The starting design is an antibody Fv set against a putative quinol monooxygenase from Sphingomonadaceae. All structures and binding effects here are model predictions, and experiments might show something different.

Target: MHALFLTHSSTPGRRDELEAVWRRHMMPAIDANDGHLVYIYSFGTDPDTVGAFQLYRSKEDADAFVQSPAYLAYLNEARPLLAHDPDVTILEPRWVKGA

Starting design: VH: EVQLVQSGPELKKPGASVKVSCKASGYSRALRFINWVRQAPGQGLEWMGWIHFDYDVLTYADDFKGRFVFSLDTSVSTAYLQISSLKAEDTAVYYCERFYGPDNWGQGTLVTVSS VL: DIQVTQSPSSLSASVGDRVTITCITSTDIPYAGNWYQQKPGKVPKLLISGASTLLPGVPSRFSGSGSGTDFTLTISSLQPEDVATYYCLQMIDLSTTFGQGTKVEIK

Computed backbone of the complex, before any changes:
């Protein structure tokens, strides 16, 4: 198993638009992807922050997903709504409840 | 404000190698996604590929597989393009572009390959 | 590989004219279509991402539309500062290609 935690900042005041882009492209693709074991899309307490915890079946499944048409479509539409590069933490799962 | 500052122009002979750098200045975060774009004199833009460091994924356009190598040093927020076995047709301006956030382009690096 | 054909290759129009540039791909691209502007002697600049979303600071006279294989950049009222070469970029899977460019000039 392979996990990561990612935080992004939207451009000021545009987090709802960023979520709408995510729901249009990412949510259906994640829902259909057997390589995603868990995906948690969250708003931070800061009004412009989103966080995404992701648990993949394998690193190879994670690599394949970020090369998918849905991921690239998301990046294209999200691009003007993102303030900077994300903070990404790669994680090795040691125990998982409910996955 | 983030600026992408590229290394200076290079004059090389056929068969040599070159390494172009692209440094983010005024930016405290790691670069995660960088596009490389080439423009030969008087020609249009050519997408060369990208570095997507979030997932350690490098993608090269078909014409740029082999002699062209992308890398990223997150500790100094610098992306690199290395070209080996230079040919005359590699003469071009090479641009880096930051993908996330406001659209930022480096100023371009002219690489001239001449016997 | 995805082929990208941009038309026209060049055009000349008067200030205030409506200008339309098209980009046709060899396969369906339902969610992609970026437009770049390069003014003479300048670095390229992204105008439109995701077919229709203007980047911050881009004048509202620019608009993008399209889906599938056909994408359009429109300048509703051409201005002198819009003299540039415009490129479409299609991004799908691992195949990304610029169109050959459209040079826009003032009559």
């Amino acid at each position: 198993m392979h996990a990561l935690f990612l935080t992004h900042s939207s451009t000021p005041g545009r987090r709802d638009e960023l979520e709408a882009v995510w729901r249009r492209h990412m949510m259906p693709a994640i829902d259909a992807n057997d390589g995603h074991l868990v995906y948690i899309y969250s708003f931070g307490t800061d009004p412009d922050t989103v966080g995404a915890f992701q648990l993949y079946r394998s690193k190879e499944d994670a690599d394949a997903f970020v090369q998918s048409p849905a991921y690239l479509a998301y990046l294209n539409e999200a691009r003007p709504l993102l303030a900077h590069d994300p903070d990404v933490t790669i994680l090795e799962p040691r125990w998982v409840k409910g996955a | 404000e983030v600026q992408l500052v590229q290394s200076g122009p290079e004059l090389k002979k056929p068969g040599a190698s070159v390494k172009v750098s692209c440094k983010a200045s005024g930016y405290s975060r790691a670069l995660r996604f960088i596009n490389w774009v080439r423009q030969a004199p008087g020609q249009g833009l050519e997408w060369m590929g990208w570095i997507h460091f979030d997932y350690d994924v490098l993608t090269y356009a078909d014409d740029f597989k082999g002699r062209f190598v992308f890398s990223l040093d997150t500790s100094v927020s610098t992306a690199y393009l290395q070209i080996s076995s230079l040919k005359a047709e590699d003469t071009a301006v090479y641009y880096c572009e930051r993908f996330y956030g406001p659209d930022n382009w480096g100023q371009g690096t002219l690489v001239t390959v001449s016997s | 590989d995805i082929q990208v054909t941009q038309s026209p290759s060049s055009l000349s129009a008067s200030v205030g004219d409506r200008v339309t540039i098209t980009c046709i791909t060899s396969t369906d691209i339902p969610y992609a279509g970026n437009w770049y502007q390069q003014k003479p002697g300048k670095v390229p600049k992204l105008l439109i991402s995701g077919a229709s979303t203007l980047l911050p600071g881009v004048p509202s006279r620019f608009s993008g539309s399209g889906s599938g294989t056909d994408f359009t950049l429109t300048i509703s009222s051409l201005q002198p500062e819009d003299v540039a070469t415009y490129y479409c970029l299609q991004m799908i899977d691992l195949s990304t290609t610029f169109g050959q460019g459209t040079k826009v000039e003032i009559k």

Numbering runs sequentially along each chain, and binder residues are marked VH or VL. The Fv lies across a helical stretch of the target and the loop that follows it. VH Y27, R29, R32 and R98 gather around target H84 to D87, while CDR-H2 covers target V66 and Y71. CDR-H3 reaches target L75 and R79, and VL sits alongside at target N76 and P80. Each mutant is compared with the parent sequence, the best design up to that point.

What happens with three VH mutations, R to H at position 32, H to M at 52 and Y to L at 100? VH R32 contacts target D85, P86 and V88, VH H52 packs against V66 and hydrogen-bonds to Y71, and VH Y100 touches H8, L75, L82, D85 and P86.

Result: The mutant is predicted to bind more tightly and becomes the parent sequence. VH H32 keeps the backbone hydrogen bond to target D85, VH M52 packs against V66 and Y71, and VH L100 retains L75, L82 and P86. Nonpolar side chains may suit these greasy patches, though no one mutation can take the credit.

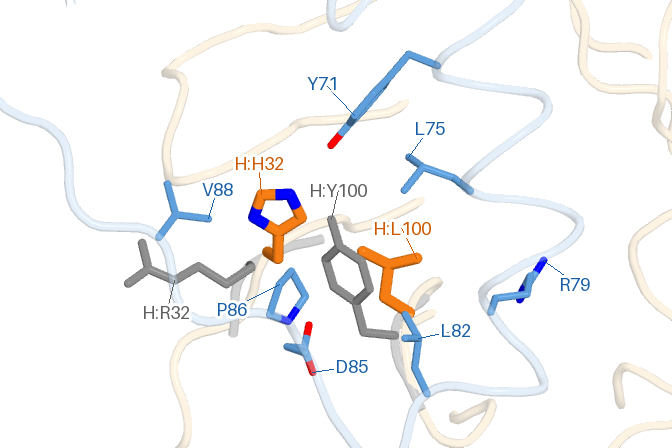
VH Y100L and R32H near target L75, L82, D85 and P86, with old side chains in gray, new ones in orange and target residues in blue. These views use one predicted model apiece and draw its polar contacts as dashes; the discussion ignores those that don't recur across predictions.

How about F to W at VH position 99, with S to Y at VL 49 and L to W at VL 55? VH F99 lies against target L75, N76 and R79. VL S49 hydrogen-bonds to the target N76 backbone and touches R79 and P80, and VL L55 also meets P80.

Result: A weaker binder is expected. VH W99 holds only target R79, and VL Y49 only P80. VL W55 reaches both, but neighboring contacts fall away, perhaps because the larger rings crowd this corner.

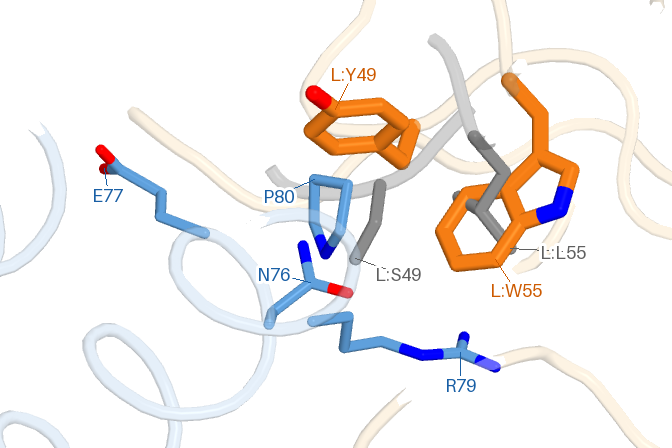
VL S49Y and L55W beside target N76, R79 and P80.

Next, what about L to F at VH position 31, D to S at VH 54 and S to Q at VL 49? VH L31 grazes target D85, VH D54 rests on V88, and VL S49 contacts N76, R79 and P80.

Result: This mutant is predicted to bind more weakly. The new VH residues behave much like the old ones. VL Q49 keeps the hydrogen bond but loses target R79, and VL T53 and L55 leave P80, so the longer side chain may disturb local packing.

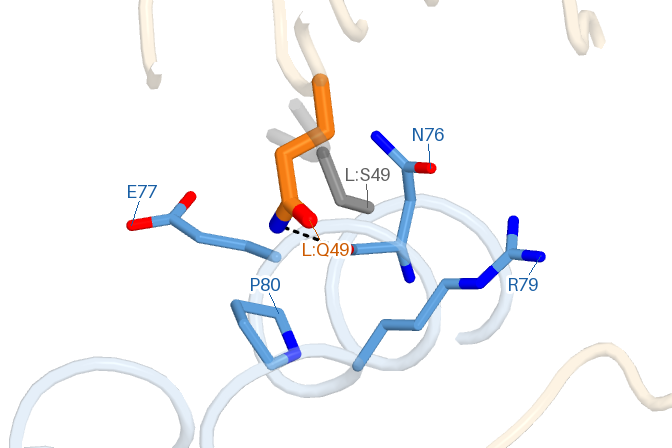
VL S49Q with target N76, E77, R79 and P80.

What follows from G to L at VH position 101 and Y to F at VL 31? VH G101 only brushes target R79 and L82 to H84, while VL Y31 touches H25.

Result: The pair is predicted to be deleterious. VH L101 picks up target R79 and P80, and VL F31 moves to L72 and A73, but VH R29 lets go of H84. Replacing a flexible glycine may shift the fit along the target loop.

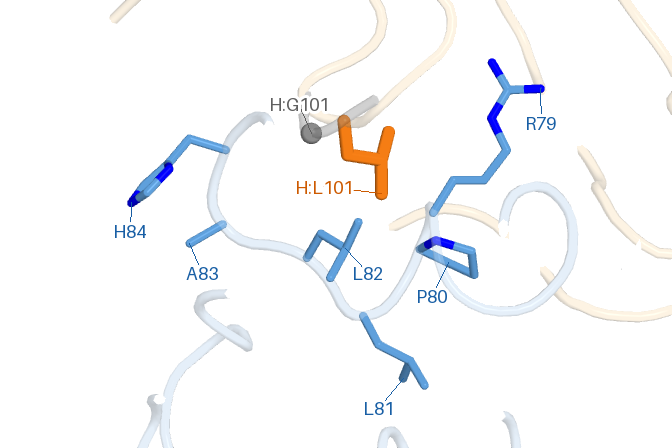
VH G101L next to target residues R79 to H84.

How does the design respond to Y to D at VH position 55, P to S at VH 102 and S to R at VL 49? VH Y55 covers target L4 and V66, VH P102 skims L82 to H84, and VL S49 still sits by N76, R79 and P80.

Result: Predicted binding is far weaker, and the mutant cannot be placed on the target with confidence. With no reliable contacts to read, one can only guess that an aspartate facing nonpolar residues, or an arginine near target R79, is costly.

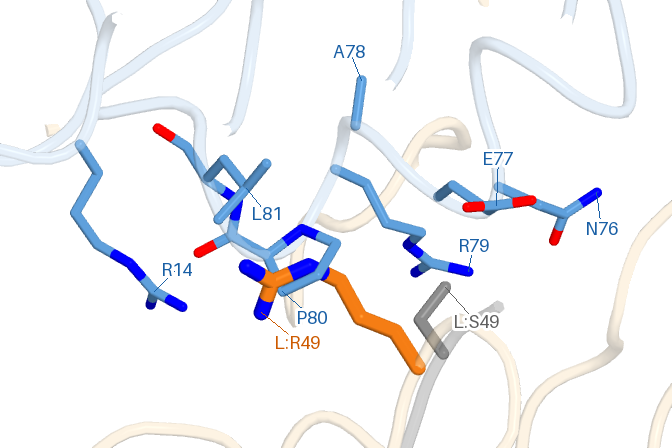
VL S49R, laid onto the parent's pose, with target R14, N76, R79 and P80.

What about F to L at VH position 99, Y to P at VL 31 and N to F at VL 34? VH F99 spans target L75, N76 and R79, VL Y31 touches H25, and VL N34 hydrogen-bonds to N76.

Result: This is expected to be a much weaker binder. VH L99 keeps only target R79, and VL P31 has no lasting contact. VL F34 packs against target N76 and R79 but cannot supply the side-chain hydrogen bond. The lost packing and lost bond may both contribute.

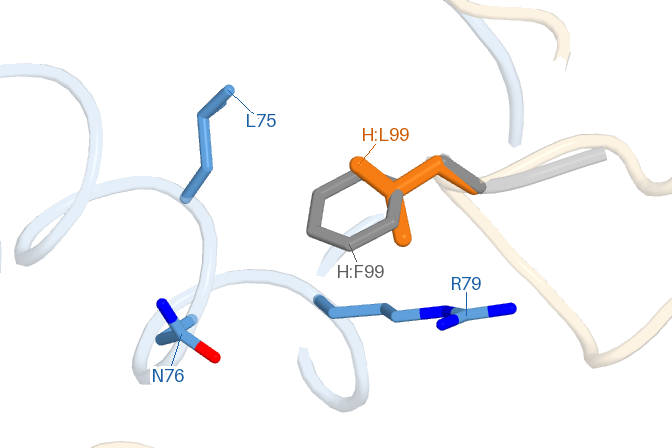
VH F99L beside target L75, N76 and R79.

What do three VL mutations do, Y to F at position 31, G to N at 50 and T to S at 53? VL Y31 meets target H25, VL G50 grazes N76 and E77, and VL T53 rests on P80.

Result: The combination is predicted to be neutral, so the parent sequence stays. VL F31 reaches target L72, A73 and N76, and VL N50 touches E77, while packing on P80 thins. These gains and losses may cancel.

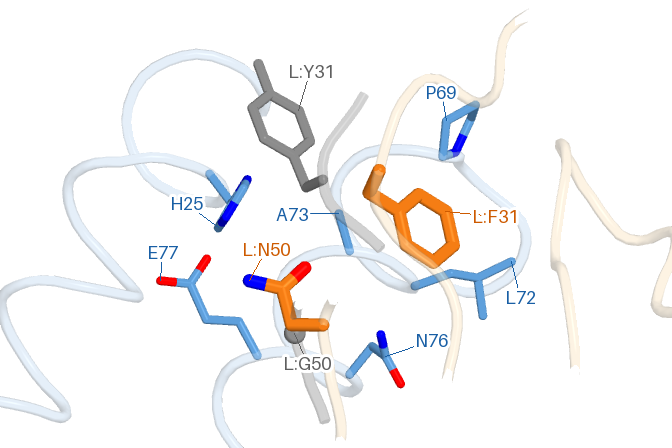
VL Y31F and G50N with target H25, L72, A73, N76 and E77.

What happens with R to M at VH position 29, S to N at VL 49 and G to P at VL 50? VH R29 hydrogen-bonds to target H84 and packs against it. VL S49 bonds to the target N76 backbone, with VL G50 loosely alongside.

Result: The mutant is predicted to bind much more weakly. VH M29 finds no stable partner, VL N49 keeps only target P80, and VL P50 touches E77. Giving up hydrogen bonds in separate parts of the interface probably outweighs that new contact.

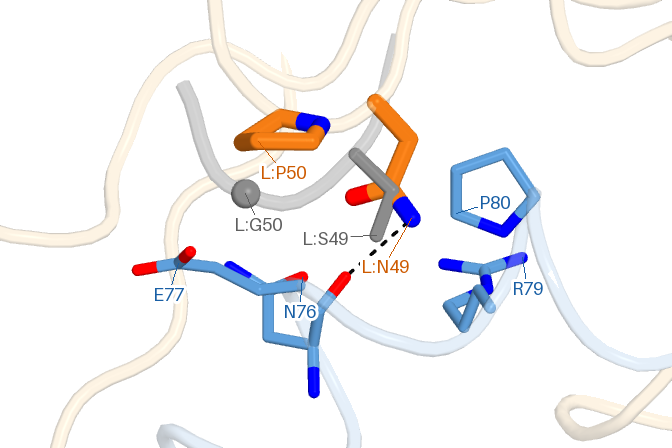
VL S49N and G50P near target N76, E77, R79 and P80.

How about two VH mutations, F to M at position 33 and P to I at 102? VH F33 packs against target L75, and VH P102 lightly touches L82 to H84.

Result: This mutant is expected to be a stronger binder and takes over as the parent sequence. Neither new side chain makes firm contact in this model. Instead, VH Y27 gains target H84, VH H32 hydrogen-bonds to Y71, and VH D56 pairs with K59. The benefit may be indirect, coming from how the loops settle.

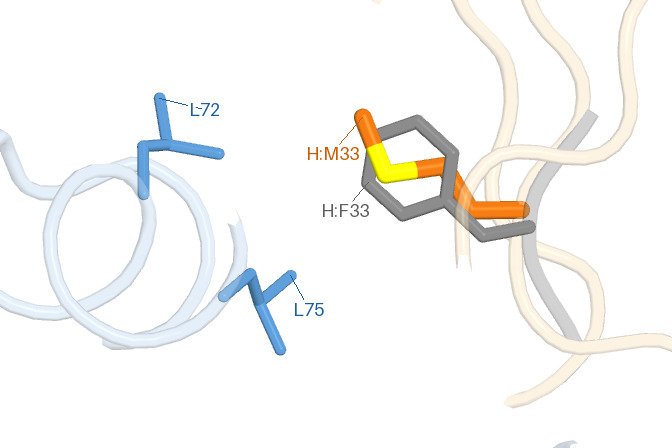
VH F33M with target L72 and L75.

What follows from R to N at VH position 98, D to W at VH 103 and N to L at VL 34? VH R98 and D103 form salt bridges with target D85 and R79, respectively, and VL N34 hydrogen-bonds to N76.

Result: The set is predicted to be strongly deleterious. VH N98 still hydrogen-bonds to target D85, but both salt bridges vanish, and VH Y27 loses part of its hold on D85. VL L34 merely packs against target N76. Uncharged replacements probably suit this polar surface poorly.

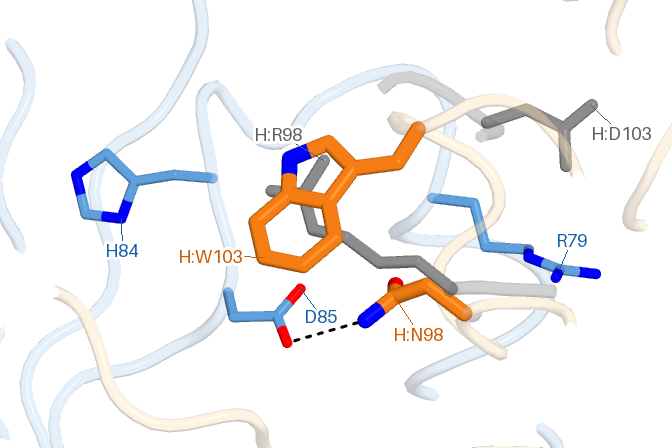
VH D103W and R98N around target R79, H84 and D85.

What about R to L at VH position 29 with M to L at VH 52? VH R29 engages target H84 and now forms a salt bridge with D87, while VH M52 covers V66 and Y71.

Result: Much weaker binding is predicted, and the pose shifts. VH L29 has no lasting contact, VH L52 keeps only target V66, and VH Y27 and H32 each lose a hydrogen bond. The arginine may help hold CDR-H1 in place, although the branched leucine at VH 52 could also be responsible.

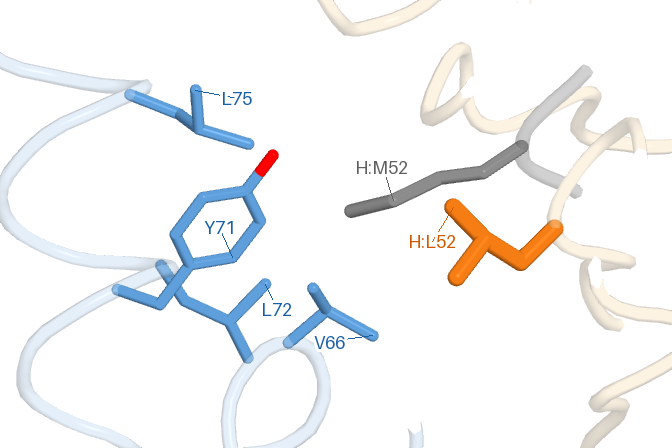
VH M52L with target V66, Y71, L72 and L75.

How does the design respond to three VL mutations, Y to D at position 31, I to Y at 92 and L to A at 94? VL Y31 and I92 have no persistent contact in this parent, and VL L94 packs against target Q67 and L72.

Result: The mutant is predicted to bind more tightly, making it the new parent sequence. VL Y92 packs against target P69, a favorable kind of partner for an aromatic ring. The small VL A94 withdraws from target Q67, perhaps making room for VH W50 and T59, which now engage it. The gain comes despite VL D31 lying near the like-charged target E77 and the loss of the VH D56 and D103 salt bridges.

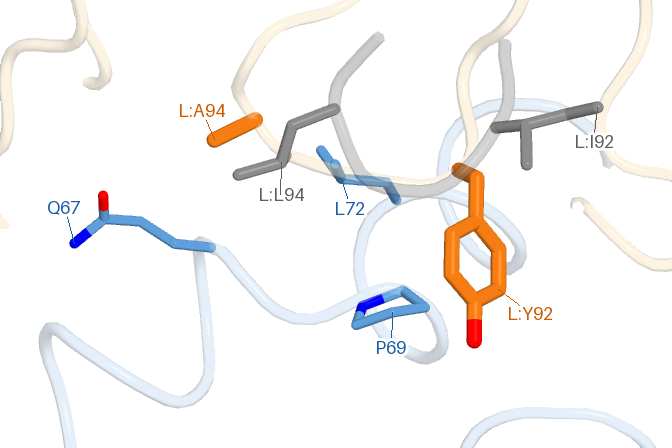
VL L94A and I92Y near target Q67, P69 and L72.

What do S to K at VH position 28 and A to P at VH 30 do? VH S28 makes no regular contact, and VH A30 just brushes target D85.

Result: Predicted binding is essentially unchanged, and the parent sequence is kept. VH K28 stays clear of the target, and VH P30 only grazes D85 and D87. Both positions seem peripheral.

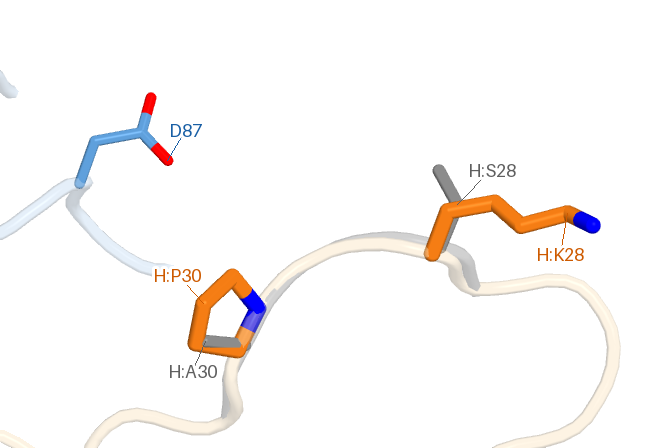
VH A30P and S28K near target D87.

What happens with R to N at VH position 29, M to Y at VH 52 and N to L at VL 34? VH R29 holds target H84 and D87, VH M52 covers V66 and Y71, and VL N34 bonds to N76.

Result: The mutant is expected to be a weaker binder. VH Y52 keeps its packing and adds a hydrogen bond to the target V66 backbone. However, VH N29 makes no stable contact, VH Y27 leaves target D85, and VL L34 loses the bond to N76. These polar losses probably dominate.

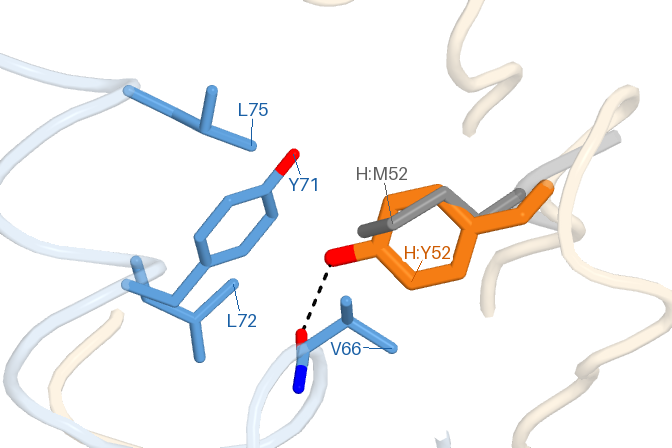
VH M52Y with target V66, Y71, L72 and L75.

How about F to N at VH position 99, S to T at VL 49 and Y to D at VL 92? VH F99 lies across target L75, N76 and R79, VL S49 now only skims N76, and VL Y92 rests on P69.

Result: These mutations are predicted to be highly deleterious. VH N99 contacts only target R79, VL T49 remains loosely placed, and VL D92 leaves P69. Swapping aromatic rings for small polar groups likely strips away useful packing.

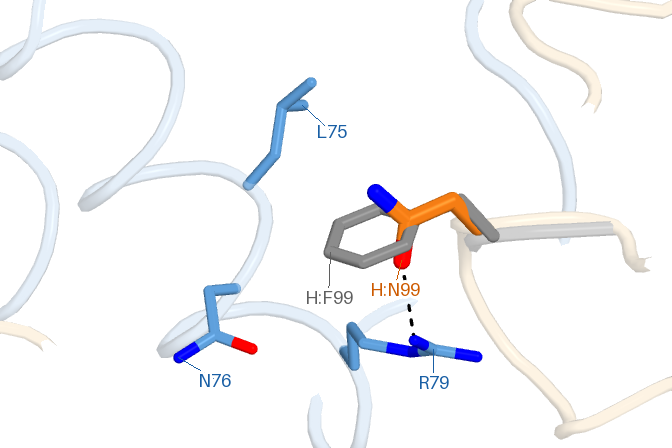
VH F99N beside target L75, N76 and R79.

The best design overall carries eight mutations. In VH these are R to H at position 32, F to M at 33, H to M at 52, Y to L at 100 and P to I at 102. In VL they are Y to D at 31, I to Y at 92 and L to A at 94. It is predicted to bind far more tightly than the starting design, with a confidently modelled interface in which VH I102 now packs against target R79 and P80.

Final design: VH: EVQLVQSGPELKKPGASVKVSCKASGYSRALHMINWVRQAPGQGLEWMGWIMFDYDVLTYADDFKGRFVFSLDTSVSTAYLQISSLKAEDTAVYYCERFLGIDNWGQGTLVTVSS VL: DIQVTQSPSSLSASVGDRVTITCITSTDIPDAGNWYQQKPGKVPKLLISGASTLLPGVPSRFSGSGSGTDFTLTISSLQPEDVATYYCLQMYDASTTFGQGTKVEIK

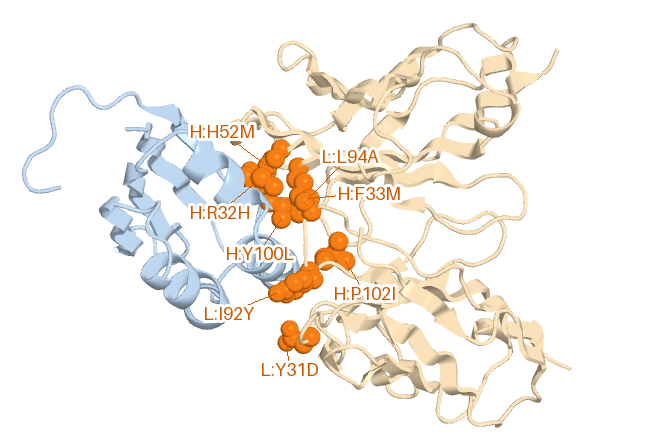
The final complex, with the target in pale blue, the binder in pale orange and side chains that differ from the start as orange spheres.

Every mutant combines several mutations, so lessons about single positions are inferences. At the target's H84 to D87 stretch, the predictions favor polar and positive partners: arginine at VH 29 and 98, with VH Y27 and H32 hydrogen-bonding to D85. Along the helices they favor nonpolar packing, with VH M52, Y55 and V57 around target V66, VH F99 and L100 on L75, and VL Y92 on P69. They also favor asparagine at VL 34 to hydrogen-bond with target N76, and a small residue at VL 94 may leave Q67 accessible to VH.

The predictions argue against replacing VH R29, VH F99 or VL N34, or enlarging VL S49, since every mutant that does so is expected to bind more weakly. They likewise discourage trading the rings at VH 55 and VL 92 for aspartate. Above all, they favor close nonpolar packing on the target's helices that leaves the polar contacts around H84 and D85 intact.